Substitutions at the interface of a minibinder for a Bacteroidota NUDIX domain-containing protein

The binder covers a mixed surface on its target, a NUDIX domain-containing protein from Bacteroidota. Exposed strand residues, several of them nonpolar, lie beside loops that carry aromatic rings, prolines and charged groups. The binder is a minibinder of 63 residues, with two helices joined by a loop and a flexible stretch at its start.

Target sequence: MEIKKFNIRVYGIVIHNKHVLLTDEFRLGMRMTKFPGGGLEFGEGTAHCLEREFREEIGQNIEIKEHIYTTDFFQPTRLLAEPQQLISIYYRVELRDYQRVPVSKKAFDFRELKEGVQSFRWIPLVDLKKETLTFPIDQKVIDIIKEKYFDEGSQV
Starting binder sequence: QDREREDGMTPEEKERYKELRERYKELSKRLKEALKRTGNDNDDPEVQAIMAEMSEIARQLMY

Co-folded model of the target and the binder:
Amino acid sequence: MEIKKFNIRVYGIVIHNKHVLLTDEFRLGMRMTKFPGGGLEFGEGTAHCLEREFREEIGQNIEIKEHIYTTDFFQPTRLLAEPQQLISIYYRVELRDYQRVPVSKKAFDFRELKEGVQSFRWIPLVDLKKETLTFPIDQKVIDIIKEKYFDEGSQV
Amino acid sequence: QDREREDGMTPEEKERYKELRERYKELSKRLKEALKRTGNDNDDPEVQAIMAEMSEIARQLMY
């Protein structure tokens, strides 16, 4: 069971009014909480990947700002029979219209529990914790996000 | 040949991951059936119980 595949994920960190945007999803029979984004496809760069994902999931064109973090540790996934090595890439993203994001106040607010359903929500940056995100690969970036964008003296 | 890799597993770990994947696959089938019976009811107690076990297994398979 040797890992022979990469799975490169690209995520947008959207911060507005000291809140961060999360997506709740149902995939592979489980509920999960992630940052908005998805898998890099062949024939696109990471910027195009984010633009595509945000257009598909949120319905907006975006402005991609600074790179925040690319995972620098080994992170496997063994959920599928063919294991993969994950790399996650995080950019700060600005939306065209923050008021038009189709959000819920409730976690996992799905009308129908079906593969690929999503529901977006804002949470205060103070409430963003390692336990908020389902997958371990997202835990390290949380400290970076909070140090960089949450502080009484910091500019965002 | 024998370079340092971080993806090495003991025979015990390999067997445990195999068992977790088989259990996950079984639960996925049961979830599919439960969703059909309940009309995709996210709040159904059986659906919730199956998803909770699948989530715990997925956590163990994703580190």

In the starting design, the binder's opening loop reaches the target's first residues and F74, with R5 forming a salt bridge to target E2. Along helix 1, binder Y17 and Y24 lie over target R78 and L79, while L31 and L35 meet G29 and L113. The loop between the helices brings binder N40 and N42 to target E112 and L113. Helix 2 sets M51, M54 and A58 against the target strand around F26, M30 and R31, and ends with L61 and M62 near R78 and F135.

Both the structures and the effects described here are computed, the effects being scored at the interface of predicted complexes; nothing has been measured. Each step tests one or more swaps on the working design, which changes only when a variant is predicted to be better.

The first step is M51T, in helix 2. The M51T variant of this binder is predicted to be a far stronger binder than the working design, so the swap is carried forward. Binder M51 packs against target F26, R31 and L113; T51 instead hydrogen-bonds to R31. Nearby, binder N42 gains hydrogen bonds to R31, and N40 exchanges its bond to E112 for backbone pairing with L113. A small polar side chain probably suits the charged R31 better than methionine does.

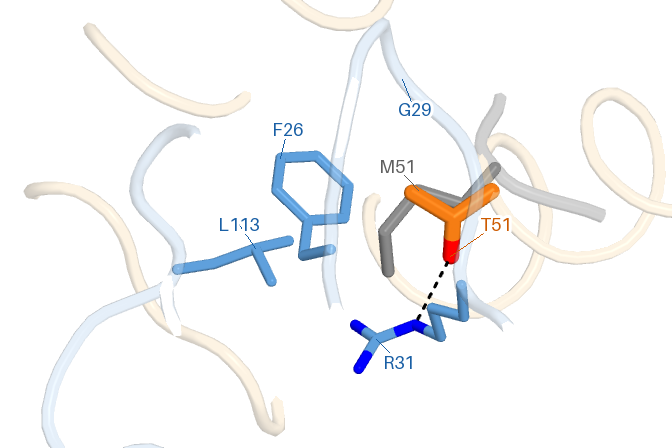
M51T, with the old side chain in gray, the new one in orange and target residues F26, G29, R31 and L113 in blue. In every panel, a dashed line is a polar contact in that particular model; some don't hold up in repeat predictions, and the text doesn't count them.

Next is L61P, near the end of helix 2. Bottom line on L61P: poorer predicted binding, and the working design stays as it was. Binder L61 pairs backbone to backbone with target R78 and packs on R78 and L79; P61 keeps no steady contact. Binder M62 also loses its backbone bond to Q75. Proline tends to disrupt helices, which may be why this end of the binder lets go.

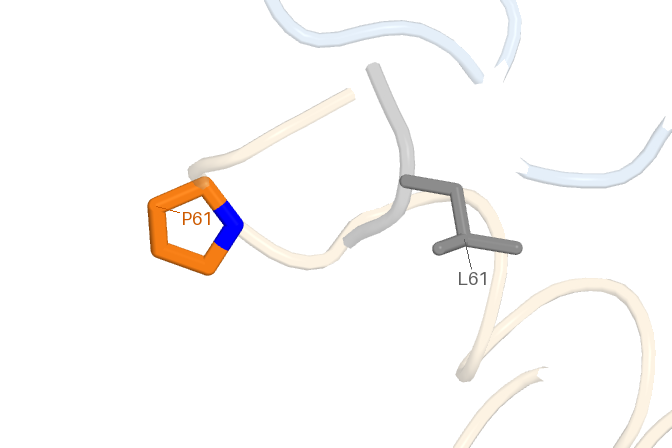
L61P, with the old binder laid onto the new pose and no target residue close enough to be drawn.

The following step is L35N, in helix 1. The reading on L35N is a probable loss in affinity, so L35 is retained. Binder L35 packs on target L113. N35 still touches L113 and adds a hydrogen bond to R31, but binder N40 loses its backbone pairing with L113. The polar amide is probably a poorer partner for a leucine, and the new bond does not appear to compensate.

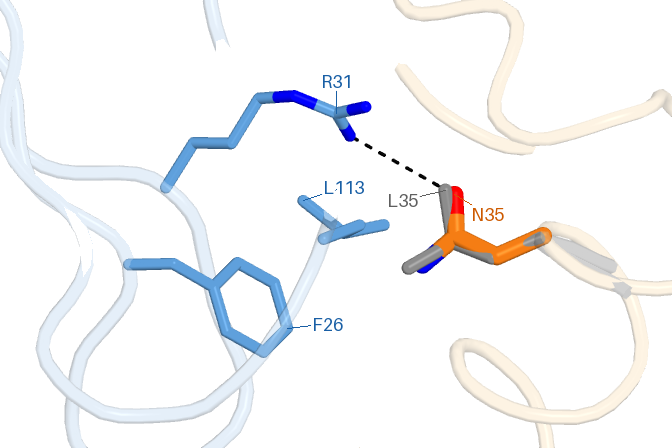
L35N, with the old binder laid onto the new pose, beside target residues F26, R31 and L113.

The next swap, N42Q, falls in the loop between the helices. Applied to the working design, N42Q is predicted to disfavor binding, and it is not kept. Binder N42 bonds to target R31 through both backbone and side chain, and its side chain also reaches the backbone of F108. Q42 keeps the side-chain bonds and adds one to the backbone of F110, but the backbone bond to R31 disappears, as does binder S55's bond to the R31 backbone. The longer side chain may disturb a close fit.

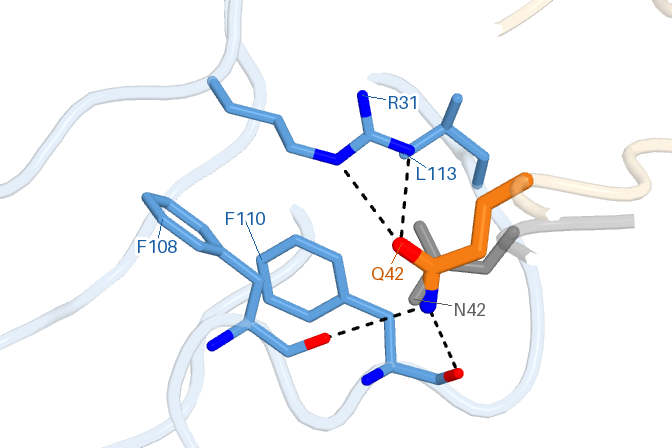
N42Q beside target residues R31, F108, F110 and L113.

The same position is then tested with N42T. N42T, applied to this binder, yields a much looser predicted binder of the target, and N42 remains. T42 loses every hydrogen bond to target R31, keeping one to the backbone of F110 and packing on F110, E112 and L113. A new salt bridge between binder D43 and target K106 does not rescue the prediction. Threonine lacks the amide of asparagine, which probably explains the lost bonds.

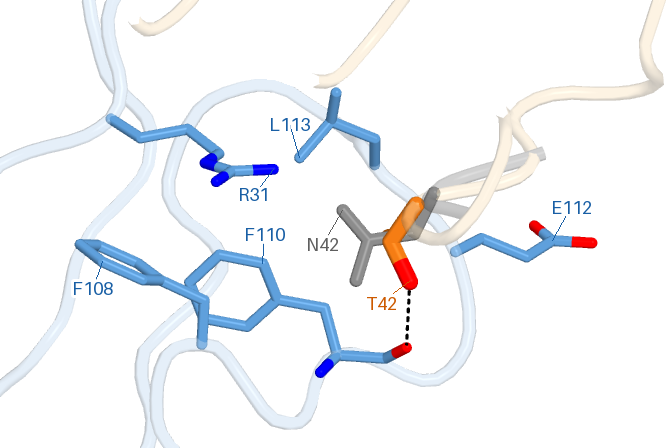
N42T beside target residues R31, F108, F110, E112 and L113.

R59F comes next, toward the end of helix 2. Logged outcome for R59F: binder likely far looser than the working design, which is left unchanged. Binder R59 packs on target T134, whereas F59 moves to P136. At a distance, binder N40 loses its backbone pairing with L113 and L31 leaves G29. The local exchange looks modest, so the contacts do not fully explain the size of the predicted loss.

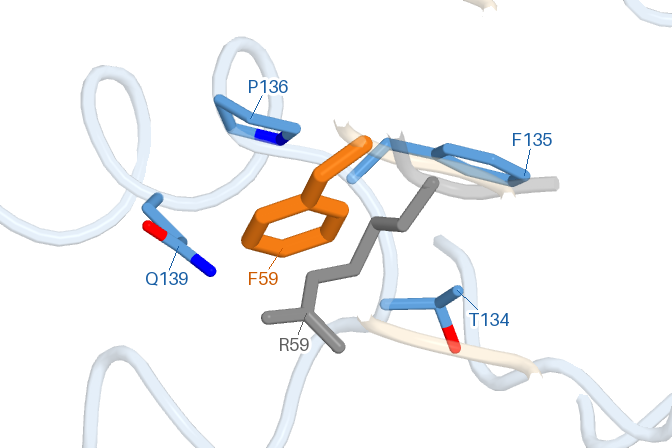
R59F beside target residues T134, F135, P136 and Q139.

Attention then turns to the loop with N40Y. The N40Y variant of this binder is predicted to be a far weaker binder than the working design, and it is dropped. Binder N40 packs on target E112 and pairs through its backbone with L113. With Y40 the model cannot settle on a reliable placement, so no replacement contacts can be read. The bulky ring may simply not fit where the small asparagine does.

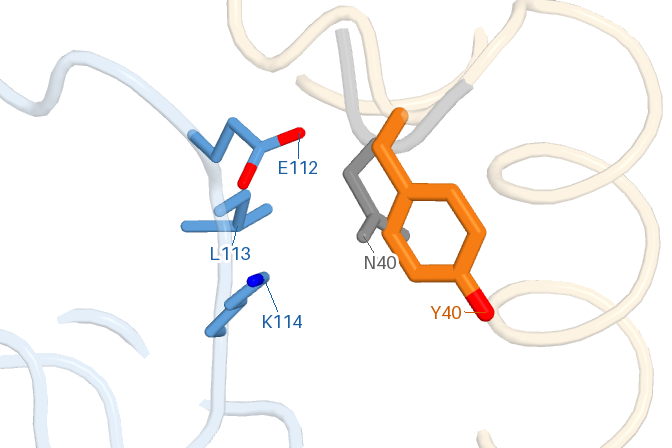
N40Y, with the variant laid onto the earlier design's pose, beside target residues E112, L113 and K114.

S55A follows, in helix 2. Bottom line on S55A: poorer predicted binding, so S55 stays. Binder S55 makes a side-chain hydrogen bond to the backbone of target R31. A55 cannot make that bond and only packs on M30. The small nonpolar contact probably does not repay the lost polar one.

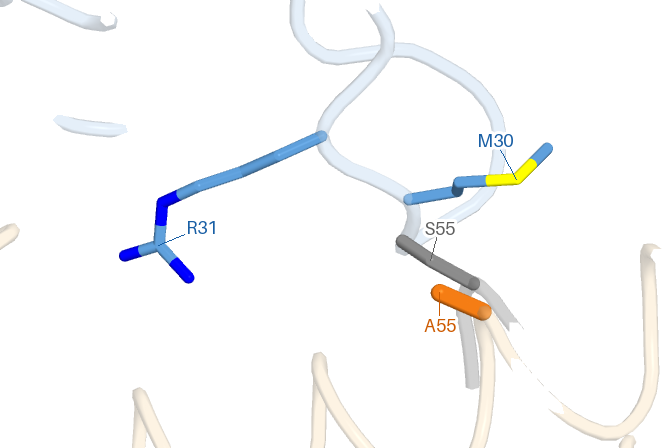
S55A beside target residues M30 and R31.

The next step, D7Y, is in the binder's opening loop. The reading on D7Y is a probable loss in affinity, and D7 is kept. Binder D7 packs on target F74, but Y7 finds no steady contact, and neighboring E6 leaves F74 too. An aromatic side chain might have been expected to suit F74, and the contacts do not show why it fails to settle there.

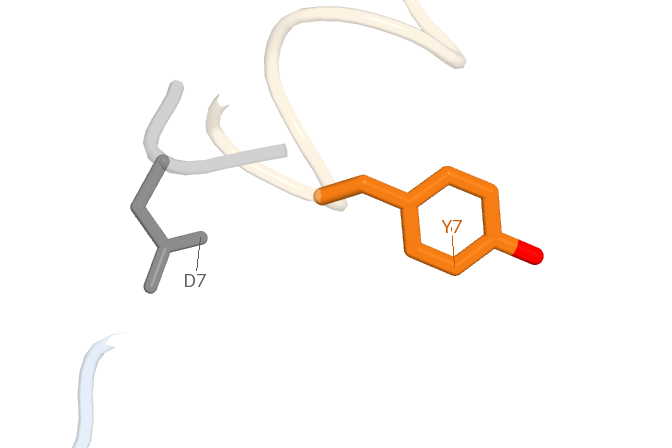
D7Y, with the old binder laid onto the new pose and no target residue close enough to be drawn.

N40W returns to the loop. Applied to the working design, N40W is predicted to disfavor binding strongly, and it is not adopted. W40 packs on target R111, E112 and L113, a broader contact than N40 makes, but the backbone pairing with L113 is gone. Binder N42 also loses its backbone bond to R31 and its packing on F110. The large side chain probably displaces the loop from its favorable position.

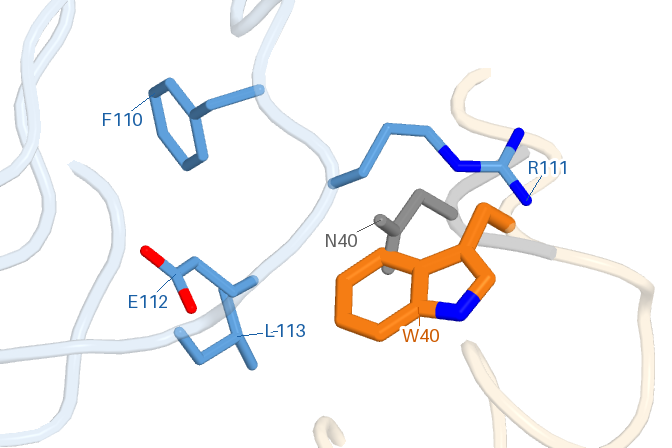
N40W, with the old binder laid onto the new pose, beside target residues F110, R111, E112 and L113.

Two swaps are then made together, M9Y + N40E, one in the opening loop and one between the helices. M9Y + N40E, applied to this binder, yields a looser predicted binder of the target, and neither swap is kept. Y9 still packs on target R78 and adds a hydrogen bond to it. E40 keeps the backbone pairing with L113 and forms a salt bridge with K114, but its negative charge lies close to that of E112. That repulsion may contribute, though the pair cannot be separated.

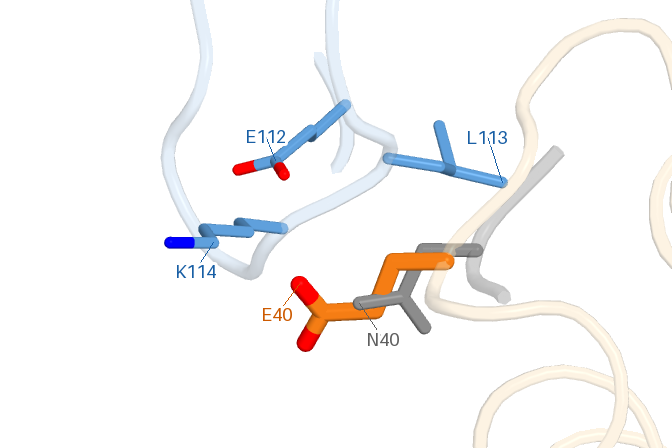
N40E beside target residues E112, L113 and K114.

Another pair, Y24F + Q48D, changes one residue in each helix. Logged outcome for Y24F + Q48D: binder likely tighter than the working design, so both swaps are carried forward. F24 gives up tyrosine's hydrogen bond to the backbone of target L28, but packs on M30 as well as L79. D48 forms a salt bridge with R31, which Q48 hardly contacts. Opposite charges offer a plausible reason, but the share due to each swap is unknown.

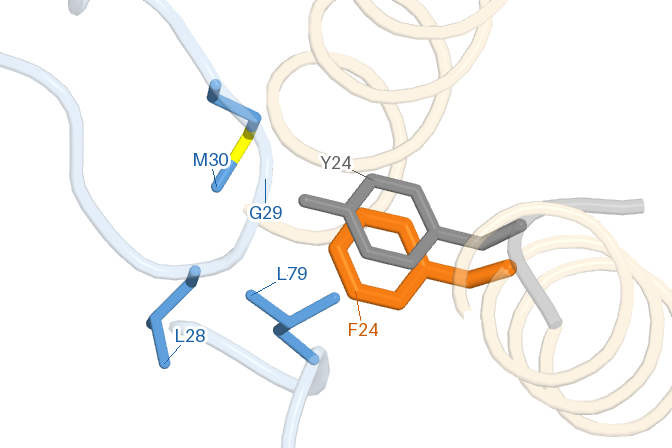
Y24F beside target residues L28, G29, M30 and L79.

S55L revisits helix 2. The S55L variant of this binder is predicted to be a stronger binder than the working design, and it is carried forward. In the current model, binder S55 packs only on target M30. L55 keeps that contact and extends to T134 and F135. The larger nonpolar side chain probably covers more of this surface than serine can, or than alanine could in the earlier step.

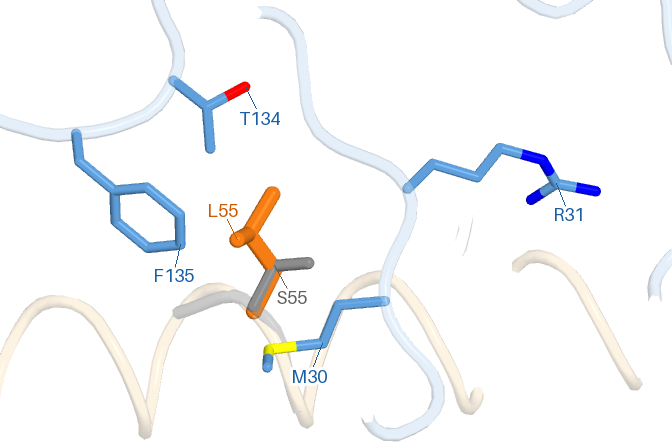
S55L beside target residues M30, R31, T134 and F135.

N42F puts an aromatic ring in the loop. Bottom line on N42F: much poorer predicted binding, and N42 is retained. F42 packs on target R31 and L113, but the hydrogen bonds to R31 and to the backbones of F108 and F110 all vanish. Binder L35 also loses L113. Phenylalanine's side chain cannot hydrogen-bond as asparagine's does, which probably accounts for much of the loss.

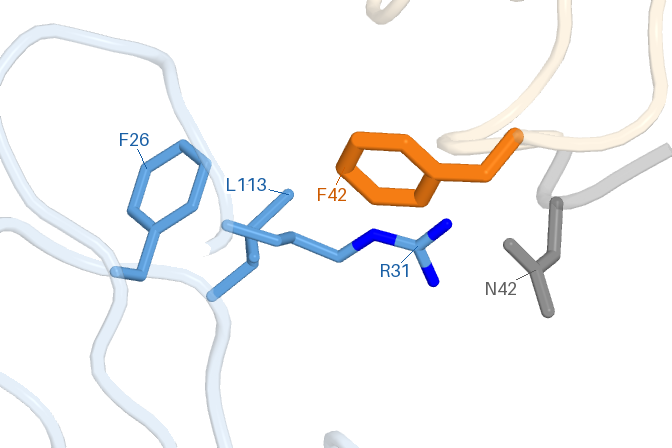
N42F, with the old binder laid onto the new pose, beside target residues F26, R31 and L113.

Y63M changes the binder's final residue. The reading on Y63M is probably no real difference in affinity, and the working design keeps Y63. The tyrosine has a backbone bond to target R78 and packs on P136; M63 holds no steady contact. These end-of-chain contacts therefore seem to add little to the prediction.

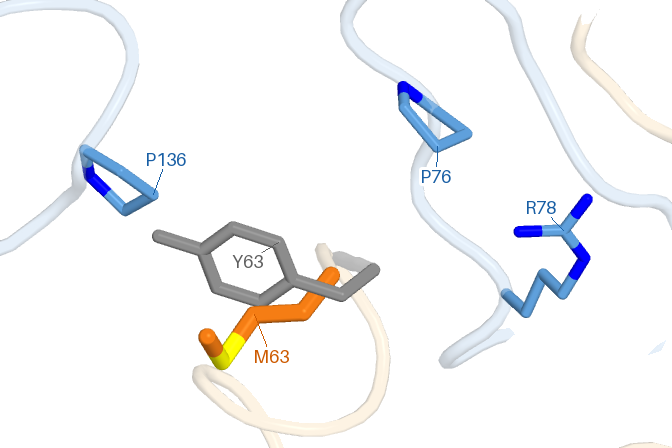
Y63M beside target residues P76, R78 and P136.

D48N tests the recently introduced aspartate in helix 2. Applied to the working design, D48N is predicted to be binding-neutral, and D48 stays. The salt bridge with target R31 becomes a hydrogen bond to the same residue. A polar partner for R31 may be sufficient here, with or without a full charge.

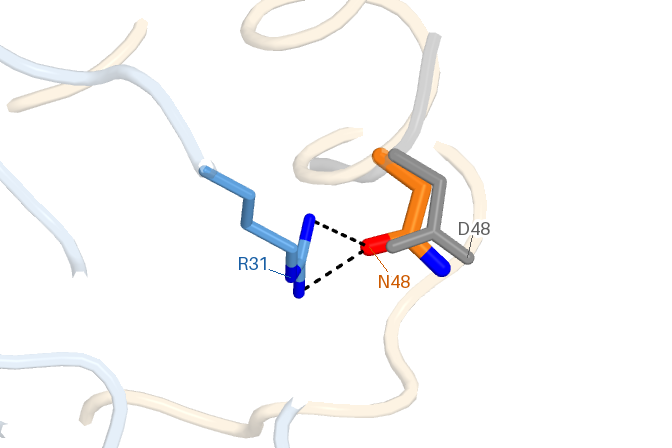
D48N beside target residue R31.

The next pair, N42Q + M54K, joins the loop to helix 2. N42Q + M54K, applied to this binder, yields a predicted binder equivalent to the working design, which is left as it is. Q42 keeps its side-chain bonds to target R31 and to the backbones of F108 and F110, but loses the backbone bond to R31. K54 still packs on G29 and adds a bond to the backbone of L28. That gain may offset the cost of Q42, though the pair does not isolate either effect.

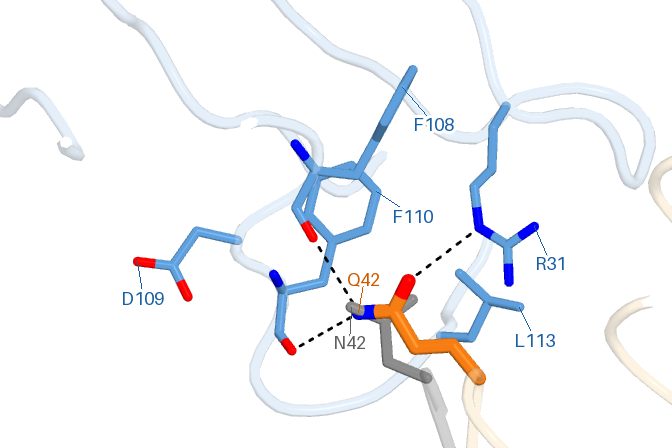
N42Q beside target residues R31, F108, D109, F110 and L113.

R21K lies in helix 1. Logged outcome for R21K: binder likely on par with the working design, and R21 is kept. The arginine makes only marginal contact with target R78 and L79, while K21 hydrogen-bonds to the backbone of L80. Positive charge is preserved, and the extra bond appears to bring no predicted benefit.

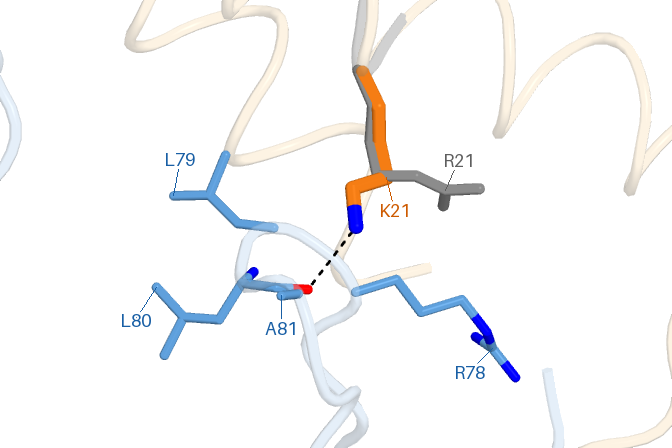
R21K beside target residues R78, L79, L80 and A81.

L35R returns to helix 1. The L35R variant of this binder is predicted to be a far weaker binder than the working design, and L35 remains. R35 loses target L113, packing on F26 and bonding to the backbone of G29 instead. Binder E6 and D7 also leave F74. A long charged side chain is probably a poor substitute for leucine against L113.

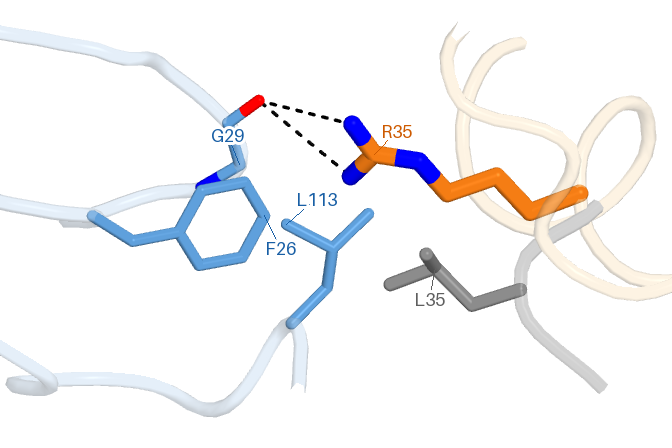
L35R beside target residues F26, G29 and L113.

The best design overall is therefore the one carrying M51T, Y24F, Q48D and S55L, predicted to be far better than the start.

Final binder sequence: QDREREDGMTPEEKERYKELRERFKELSKRLKEALKRTGNDNDDPEVDAITAEMLEIARQLMY

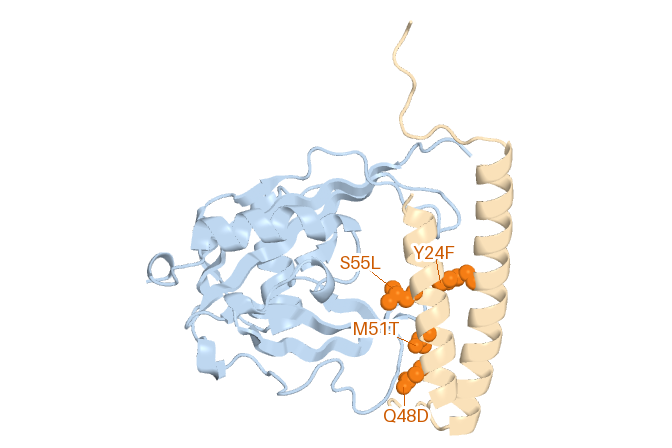
The whole final complex, with the target in pale blue, the binder in pale orange and the side chains that differ from the start as orange spheres.

Taken together, the predictions favor a binder that meets this target with small polar groups around R31 and nonpolar ones on either side. In the loop, position 42 favors asparagine, which reaches R31 and the backbones of F108 and F110; threonine and phenylalanine lose heavily, and glutamine is worse alone, though neutral when paired with M54K. Position 40 favors a compact residue that preserves the backbone pairing with L113. Tyrosine and tryptophan are best avoided there, and glutamate is doubtful, having been tried only alongside M9Y.

In helix 1, position 35 favors leucine against target L113 over asparagine or, especially, arginine. In helix 2, threonine at 51 suits R31, and leucine at 55 covers M30, T134 and F135 where alanine falls short. Phenylalanine at 24 and aspartate at 48 are favored as a pair; asparagine serves equally well at 48. Proline at 61, phenylalanine at 59 and tyrosine at 7 are predicted to cost binding, while positions 21 and 63 tolerate the changes tried. The broader lesson is that a larger side chain helps where it extends nonpolar contact, as at 55, but not where it costs the loop its hydrogen bonds.